Engineer: A tryptophan in a proline-rich loop is the most distinctive residue of this site, on a putative restriction endonuclease domain-containing protein from Cyanophyceae. The binder is a nanobody, numbered sequentially rather than by an antibody scheme.

Target: MTQVLVEKPAEQRILLHHISWQTFKNILMESGTDRRTRFAYCQGTLEIMSPLYRHENINRFIDDLIRTMTDELDIGMSKGGSTTLTRDDVEAGAEPDSCYYIQSEPLMRGRETIDLNAGDPPPDLVIEIDISTNSLDKRGLYAGLAVKEFWRFTGATMQFFVLQPSGAYQSVDQSPTFPWFPADKLTELLADRLELGETQTLRQFRAWVEQQIVAP

Starting nanobody: QVQLVESGGGSAQPGGSLRLSCAVSGSIYNPYDMGWFRQAPGKQRELVARIIYYRRSINYADSVKGRFTISRDNGWNTVYLQSNSLKPEDSAVYYCNVVARLYYSTELGDYWGQGTQVTVSS

Structure prediction before any mutation:
């Protein structure tokens, strides 16, 4: 269990237990896509999450950091946002806070839809902001979807996870997608944005990334 | 797991040109380095050209500068070697090389293609 913080809420979550996979799929279909809630389902538990301003502000700032790194490295990246990801064979589904195709971007370039049941690759990187204390542990869910890299922000720390052949995630200090980028640096940047503002923090981050690219 | 497939080798006249290609596939993160090496019979394998991904730089052996050009596609799936003004001493087996991290691994790997023969008549 990561640290429990006594803070103002960043998101609200409701957990519904004893929900069948078929009932979850019916909820998805009947709820449609014109909503601000995000769903996650694993092993009979449905999570419904409603993000508040702080949650979304963090999510969008992390998106800027990823864009900065992929731009400076001149590598392709497509943003999936909170798109619905489901796999019937493992009975798991999620609408992540953000997701990205990076290594698999060439396979998904120009695509208008994602269908894991049809053999499309899962996103290469998923971001989850998880500040509330009563949340579904999504490591099992994303392992079932075969997501290779998963980042989780708990409000105090950023955690990076890499999927192993065993089907479990290993916690790592640095992203294998951005090998010079440690999770602690991301935590620092999130704090810095509150003091310096997002614009100055991003300018300093770009300069920092350029130094990592040049450094031996 | 990781497959590197070279193509575009063959015979050329002195002063001629060949374009080598290397298709890269497998469960890898984006490569750190991509490049070409060559080996003539009885000689050691030597660098020809490479792209250093994390330095955004290109290195050429002195013997090929101004004659050979390395390039890559935007997806980093293919690396090319445009070999112009060929000389008999360019005759060798040309190997594609990629330095990359596999999914599920913390270690960098060094991967090689099977090679493609380039022969420049004397």
């Amino acid at each position: 269990m990561t640290q429990v913080l006594v803070e103002k809420p960043a998101e609200q979550r409701i957990l519904l237990h004893h929900i069948s996979w078929q009932t979850f799929k019916n909820i998805l279909m009947e709820s449609g896509t014109d909503r601000r809630t995000r769903f996650a389902y694993c092993q009979g538990t449905l999570e419904i999450m409603s993000p508040l301003y702080r949650h979304e502000n963090i999510n969008r700032f992390i998106d800027d950091l990823i864009r900065t790194m992929t731009d400076e490295l001149d590598i392709g990246m497509s943003k999936g946002g909170s798109t619905t990801l489901t796999r019937d064979d493992v009975e798991a589904g999620a609408e992540p806070d953000s997701c990205y195709y990076i290594q698999s971007e060439p396979l998904m370039r120009g695509r208008e839809t994602i269908d894991l049941n049809a053999g499309d690759p899962p996103p290469d990187l998923v971001i989850e902001i998880d500040i509330s204390t009563n949340s579904l542990d999504k490591r099992g869910l994303y392992a079932g979807l075969a997501v290779k890299e998963f980042w989780r922000f708990t409000g105090a720390t950023m955690q990076f996870f890499v999927l192993q052949p065993s089907g479990a995630y290993q916690s790592v200090d640095q992203s294998p997608t951005f090998p010079w980028f440690p999770a602690d640096k991301l935590t620092e940047l999130l704090a810095d944005r509150l003091e310096l503002g997002e614009t100055q923090t991003l300018r300093q981050f770009r300069a920092w990334v350029e130094q990592q690219i040049v450094a031996p | 797991q990781v497959q590197l497939v070279e193509s575009g080798g063959g015979s050329a006249q002195p002063g001629g040109s060949l374009r080598l290609s290397c298709a890269v596939s497998g469960s890898i993160y984006n490569p750190y380095d991509m490049g070409w090496f060559r080996q003539a019979p009885g000689k050691q394998r030597e660098l020809v050209a490479r792209i250093i991904y994390y330095r955004r730089s290109i290195n050429y052996a002195d013997s090929v500068k101004g004659r050979f050009t390395i390039s890559r596609d935007n997806g980093w799936n293919t690396v090319y070697l445009q070999s112009n003004s060929l000389k008999p001493e360019d005759s060798a087996v040309y190997y594609c090389n990629v330095v990359a991290r596999l999914y599920y691994s913390t270690e960098l790997g060094d991967y090689w293609g099977q090679g493609t023969q380039v022969t420049v008549s004397s």

Analyst: Every effect comes from comparing predicted interfaces, so structures and outcomes alike are computed rather than measured. The starting nanobody, which has no reliable pose on the target, is our baseline until a mutant outperforms it.

Engineer: What does Y29L+R55Y do, in the binder's CDR1 and CDR2?

Analyst: Neither original residue has contacts we can trust. Predicted binding is reduced. The mutant's placement is also uncertain, so there is no structural explanation.

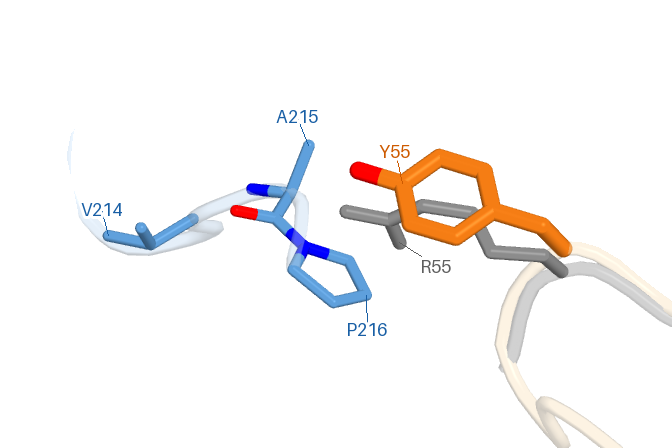
R55Y near target V214, A215 and P216, with the old binder laid onto the new pose, the old side chain gray, the new orange and target residues blue. The close-ups each come from a single predicted structure, whose polar contacts are dashed; a bond that most other predictions lack is treated as absent in the text.

Engineer: And Y32K+Y104D, putting charges into CDR1 and CDR3?

Analyst: The partners of both tyrosines are unknown at this stage. The mutant underperforms in silico. With no dependable pose and both mutations made together, neither can be singled out.

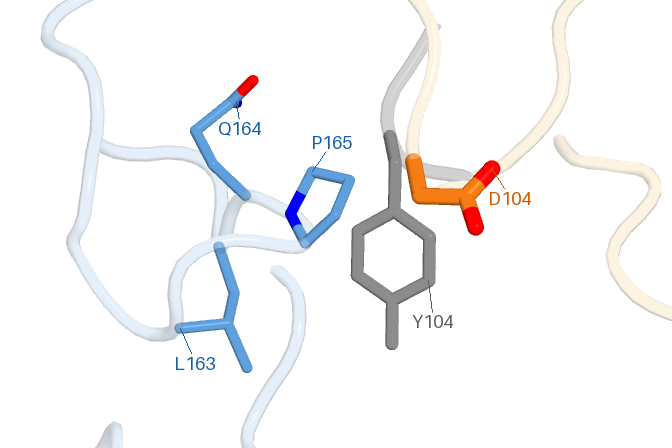
Y104D beside target L163, Q164 and P165.

Engineer: What about R55G alone?

Analyst: This strips the side chain from an arginine with no established partner. Predicted affinity is lower. Lost charge or a looser loop could be responsible, but the pose is too uncertain to tell.

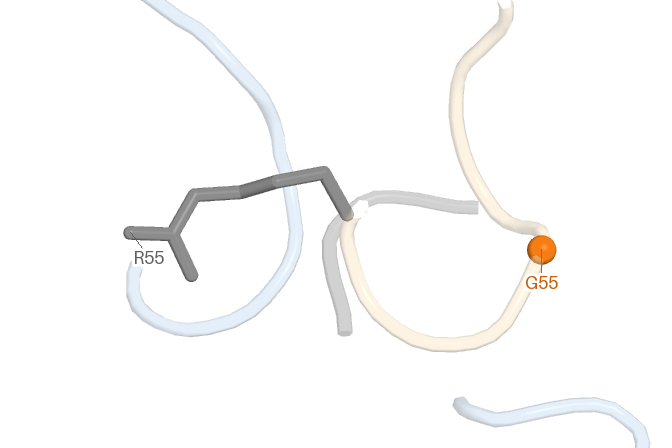
R55G, with the old binder laid onto the new pose and no target residue close enough to draw.

Engineer: How does Y103F fare in CDR3?

Analyst: It removes only the hydroxyl from a tyrosine whose contacts are unresolved. Predicted binding is essentially unchanged. The pose stays uncertain, and the starting sequence remains the baseline.

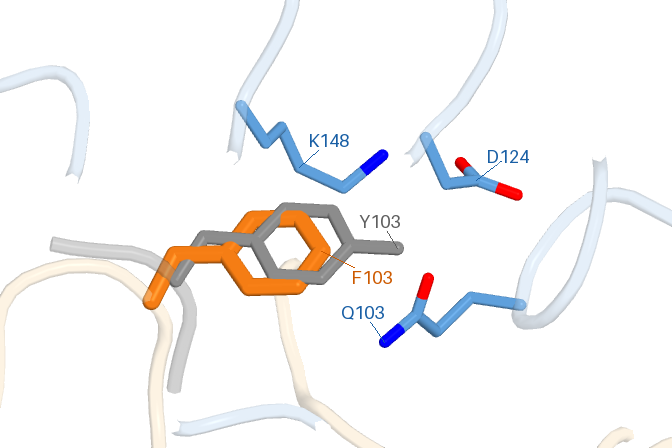
Y103F with target Q103, D124 and K148.

Engineer: What happens with N30I+Y54F?

Analyst: Both positions, in CDR1 and CDR2, become more hydrophobic, and neither has a defined contact beforehand. Predicted binding is greatly improved, and this becomes the baseline. A credible pose appears, with binder I30 against target I75, I102 and Q103, and binder F54 against target L73 and P179. These mostly nonpolar surfaces probably suit side chains with no amide or hydroxyl to bury, though the credit belongs to the pair.

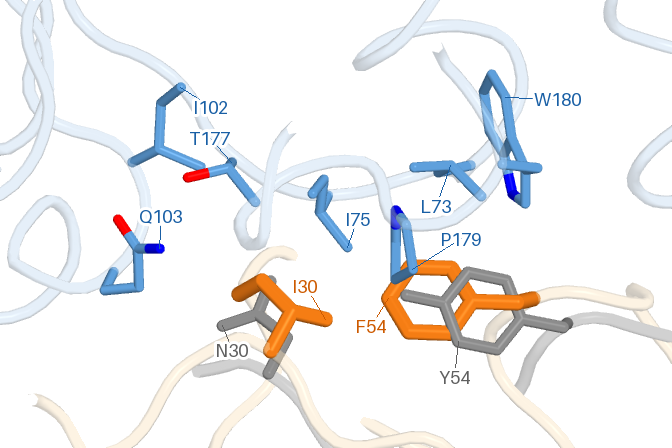
N30I+Y54F among target L73, I75, I102, Q103, P179 and W180.

Engineer: From that baseline, what does Y32L do?

Analyst: Binder Y32 rests on target P179. The mutant underperforms badly in silico. Leucine only grazes the proline, and binder I30 loses target I75. Aromatic rings stack well on proline, so the flat ring may help hold CDR1 in place.

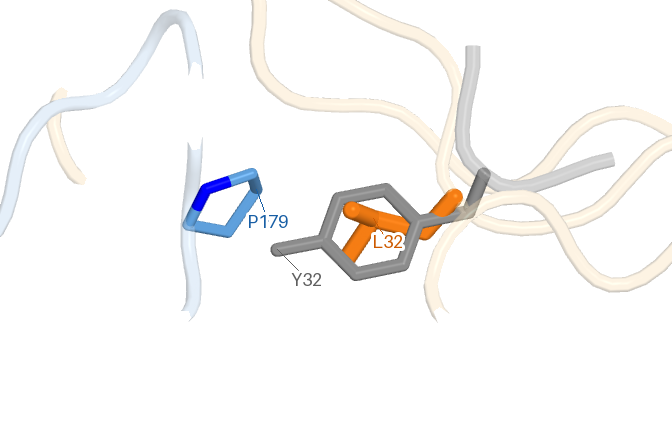
Y32L next to target P179.

Engineer: And R55N+S57P in CDR2?

Analyst: Binder R55 lies against target A215, which binder S57 just brushes. Predicted affinity is much lower, and the nanobody can no longer be placed reliably. Proline may distort the loop, or asparagine may be too short to replace arginine.

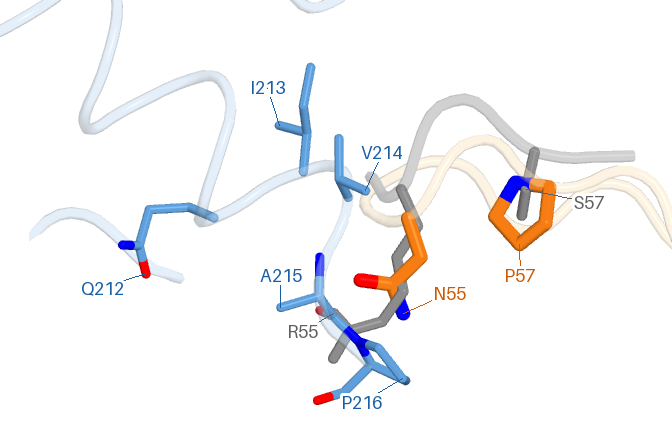
R55N+S57P beside target I213, V214, A215 and P216.

Engineer: What about Y53T+S57D in the same loop?

Analyst: Both are marginal contacts, binder Y53 with target L73 and binder S57 with target A215. Predicted binding is about the same, so the baseline stays. T53 skims target L73 and I75, while D57 has no steady partner. In the binder's framework, N74 gains a hydrogen bond to target R109 and R72 loses its salt bridge to target D74, changes that may offset each other.

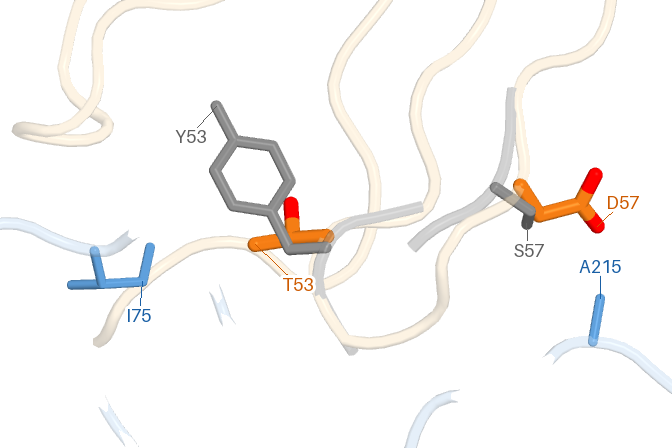
Y53T+S57D with target I75 and A215.

Engineer: How does Y104K compare?

Analyst: Binder Y104, in CDR3, nestles against target K148, L163, Q164 and P165. Predicted binding is sharply reduced, and no trustworthy pose remains. Lysine lacks the ring's broad packing surface and would bring a positive charge near target K148, both plausible costs.

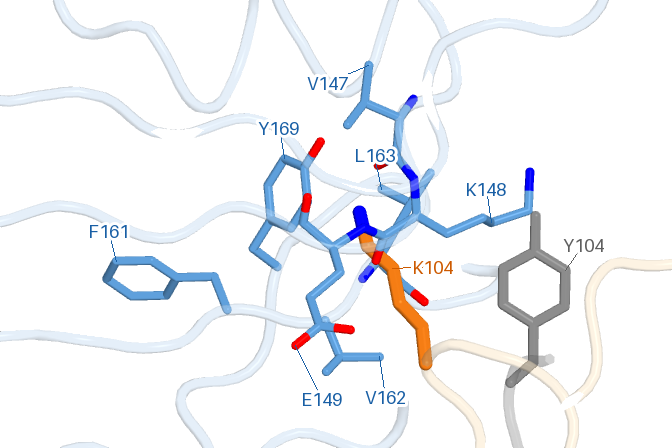
Y104K laid onto the earlier design's pose, near target K148, E149, V162 and L163.

Engineer: What does Y29W+I30T do to CDR1?

Analyst: Binder Y29 contacts target P176, and binder I30 sits on target I75, I102 and Q103. The pair gives far lower predicted affinity. W29 spreads across target K148, E149, V162 and P176, but T30 keeps only a light touch on target Q103, and binder Y104 loses target L163. Threonine may be too small and polar, or tryptophan may displace its neighbours.

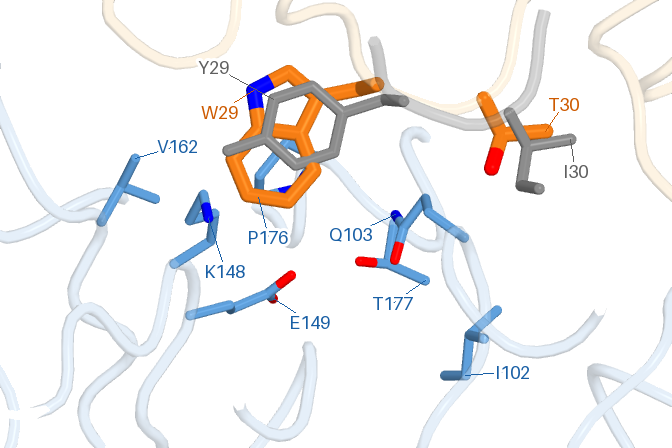
Y29W+I30T among target I102, Q103, K148, E149, V162 and P176.

Engineer: And F54G?

Analyst: The binder's F54 ring spans target L73 and P179. Without it, predicted binding is greatly reduced. G54 makes a backbone hydrogen bond to target W180, binder Y29 gains target K148 and E149, and binder Y53 bonds to the backbone of target T177. However, binder I30, R72 and W76 lose interactions with target I75, D74 and Q103, respectively. The interface seems to shift, and the new contacts apparently cannot replace the ring's packing.

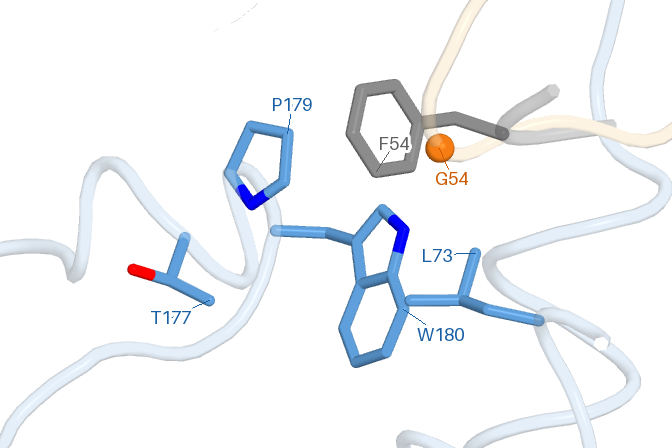
F54G with target L73, T177, P179 and W180.

Engineer: What comes of Y103A?

Analyst: Binder Y103 leans on target K148. The mutant outperforms the baseline in silico and replaces it, carrying N30I+Y54F along. A103 hardly reaches K148, but binder Y29 now packs there. Binder N74 gains a backbone hydrogen bond to target R109, while binder R55 stops packing against target A215. Removing the bulky ring may let neighbouring residues settle more favorably.

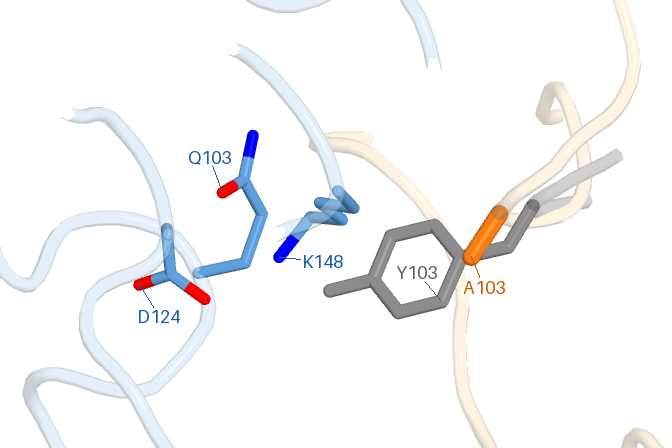
Y103A near target Q103, D124 and K148.

Engineer: On that background, what about I30Y?

Analyst: Binder I30 now contacts target I75 and Q103. Predicted affinity is much lower. Tyrosine keeps only Q103. Binder Y53 and R55 pick up target I75 and A215, respectively, but binder F54 leaves target L73, and binder R72 loses its hydrogen bond and salt bridge to target D74. The ring is probably too large for the space isoleucine fills.

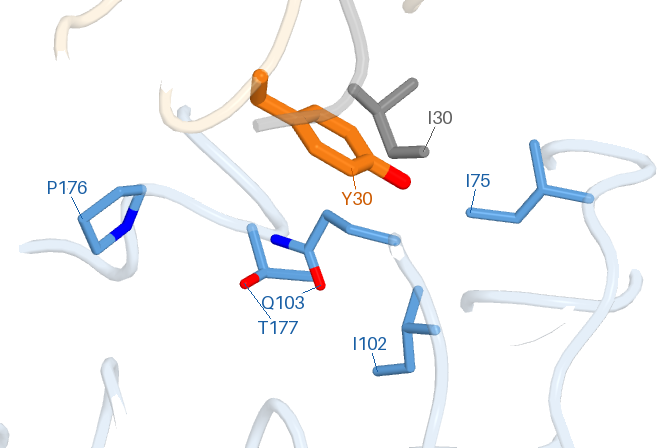
I30Y among target I75, I102, Q103, P176 and T177.

Engineer: How does F54D+R55I fare?

Analyst: Binder F54 covers target L73 and P179, while binder R55 hydrogen-bonds to the backbone of target V214. This mutant underperforms by a wide margin in silico and has no convincing pose. A carboxylate on that nonpolar patch is likely costly, and isoleucine's side chain cannot donate a hydrogen bond, but their shares are unknown.

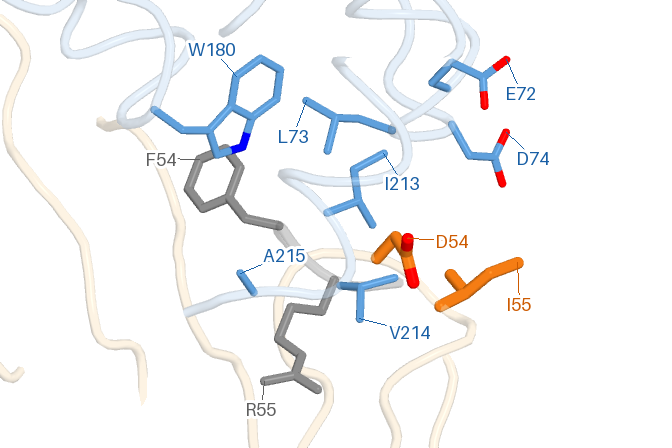
F54D+R55I laid onto the earlier design's pose, near target L73, W180, V214 and A215.

Engineer: And R56K?

Analyst: Binder R56, in CDR2, hydrogen-bonds to the backbone of target E72. Predicted binding is effectively unchanged, and the mutation is not kept. Lysine preserves that bond and adds packing against target E72, L73 and I213, so either long, basic side chain seems to serve.

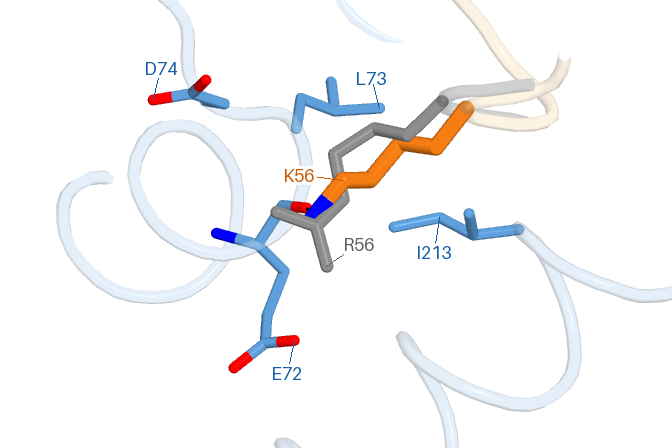
R56K beside target E72, L73, D74 and I213.

Engineer: What happens with Y53Q+Y104K?

Analyst: Binder Y53 only brushes target L73, whereas binder Y104 lies against target K148 and L163 through P165. Predicted affinity is far lower, and the pose becomes unreliable. Y104K did similar damage alone, so it is probably enough to explain this, leaving the effect of Y53Q unknown.

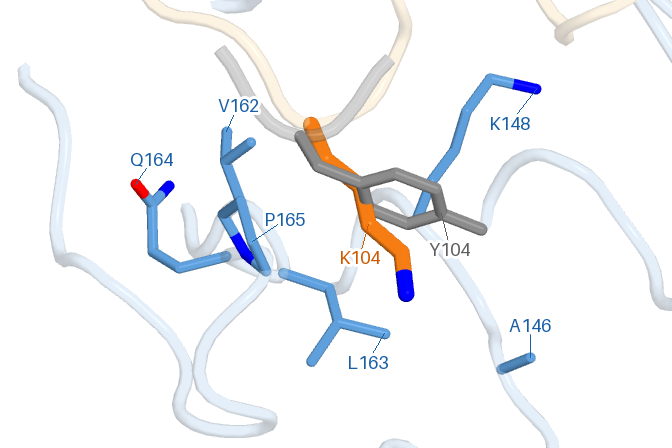
Y104K laid onto the earlier design's pose, near target K148, L163, Q164 and P165.

Engineer: What about Y29V+T106S?

Analyst: Binder Y29 rests on target K148 and P176, and binder T106, in CDR3, grazes target Q170 and V172. Predicted binding is strongly reduced, with no secure placement. Valine may be too short to span the tyrosine's partners, although T106S could also contribute.

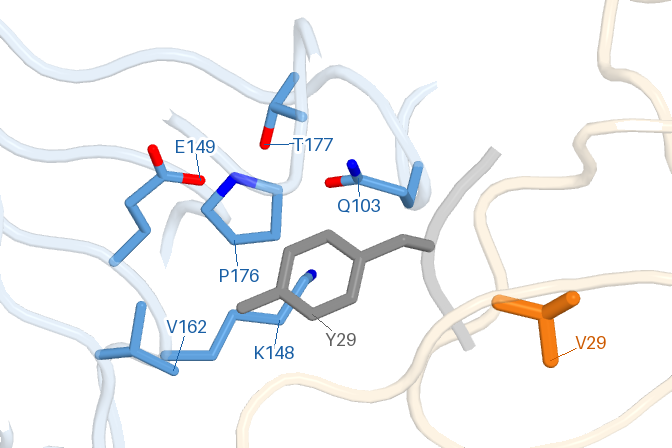
Y29V laid onto the earlier design's pose, near target K148, E149, V162 and P176.

Engineer: And Y29R+F54G?

Analyst: Binder Y29 touches target K148 and P176, and binder F54 touches target L73 and P179. In silico, the mutant underperforms heavily, and its pose is unresolved. F54G was already costly alone. Arginine near target K148 might add repulsion, but this pair cannot show that.

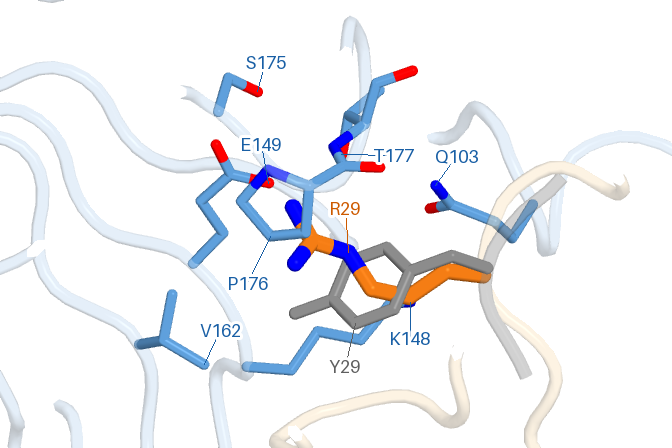
Y29R laid onto the earlier design's pose, near target K148, E149 and P176.

Engineer: Which design comes out best overall?

Analyst: It is N30I+Y54F+Y103A, with a confidently modelled interface and much higher predicted affinity than the start.

Its sequence: QVQLVESGGGSAQPGGSLRLSCAVSGSIYIPYDMGWFRQAPGKQRELVARIIYFRRSINYADSVKGRFTISRDNGWNTVYLQSNSLKPEDSAVYYCNVVARLAYSTELGDYWGQGTQVTVSS

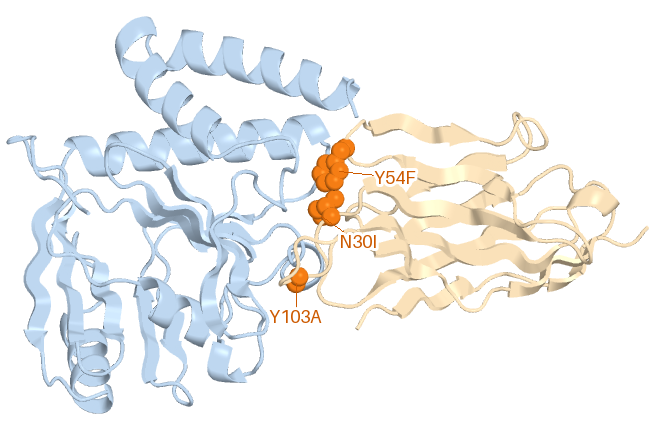
The whole final complex, with the target pale blue, the binder pale orange and the side chains that differ from the start as orange spheres.

Engineer: So what does this target want from a binder?

Analyst: The predictions favor well-fitted hydrophobic and aromatic packing, much of it on the target's loop prolines. Single mutations support isoleucine at binder position 30 against target I75 and Q103, tyrosine at 32 on target P179, phenylalanine at 54 across target L73 and P179, and tyrosine at 104 against target K148 and L163 through P165. Binder Y29, on target K148 and P176, also looks worth keeping, though it only ever changes in pairs. At binder position 103, a small alanine is favored over tyrosine.

Polar contacts complete the modelled interface. Binder R55 and R56 bond to the target backbone at V214 and E72, with lysine tolerated at 56. The binder's framework adds R72 on target D74, N74 on target R109, and W76 on target Q103 and P106, though no mutation tests these directly. Binder positions 53 and 57 tolerate at least threonine and aspartate together.

The predictions argue against stripping the rings from binder positions 32, 54 and 104, placing a charge at 104 or probably 54, and crowding position 30 with a large ring. They favor keeping this packing intact over gaining new contacts at its expense.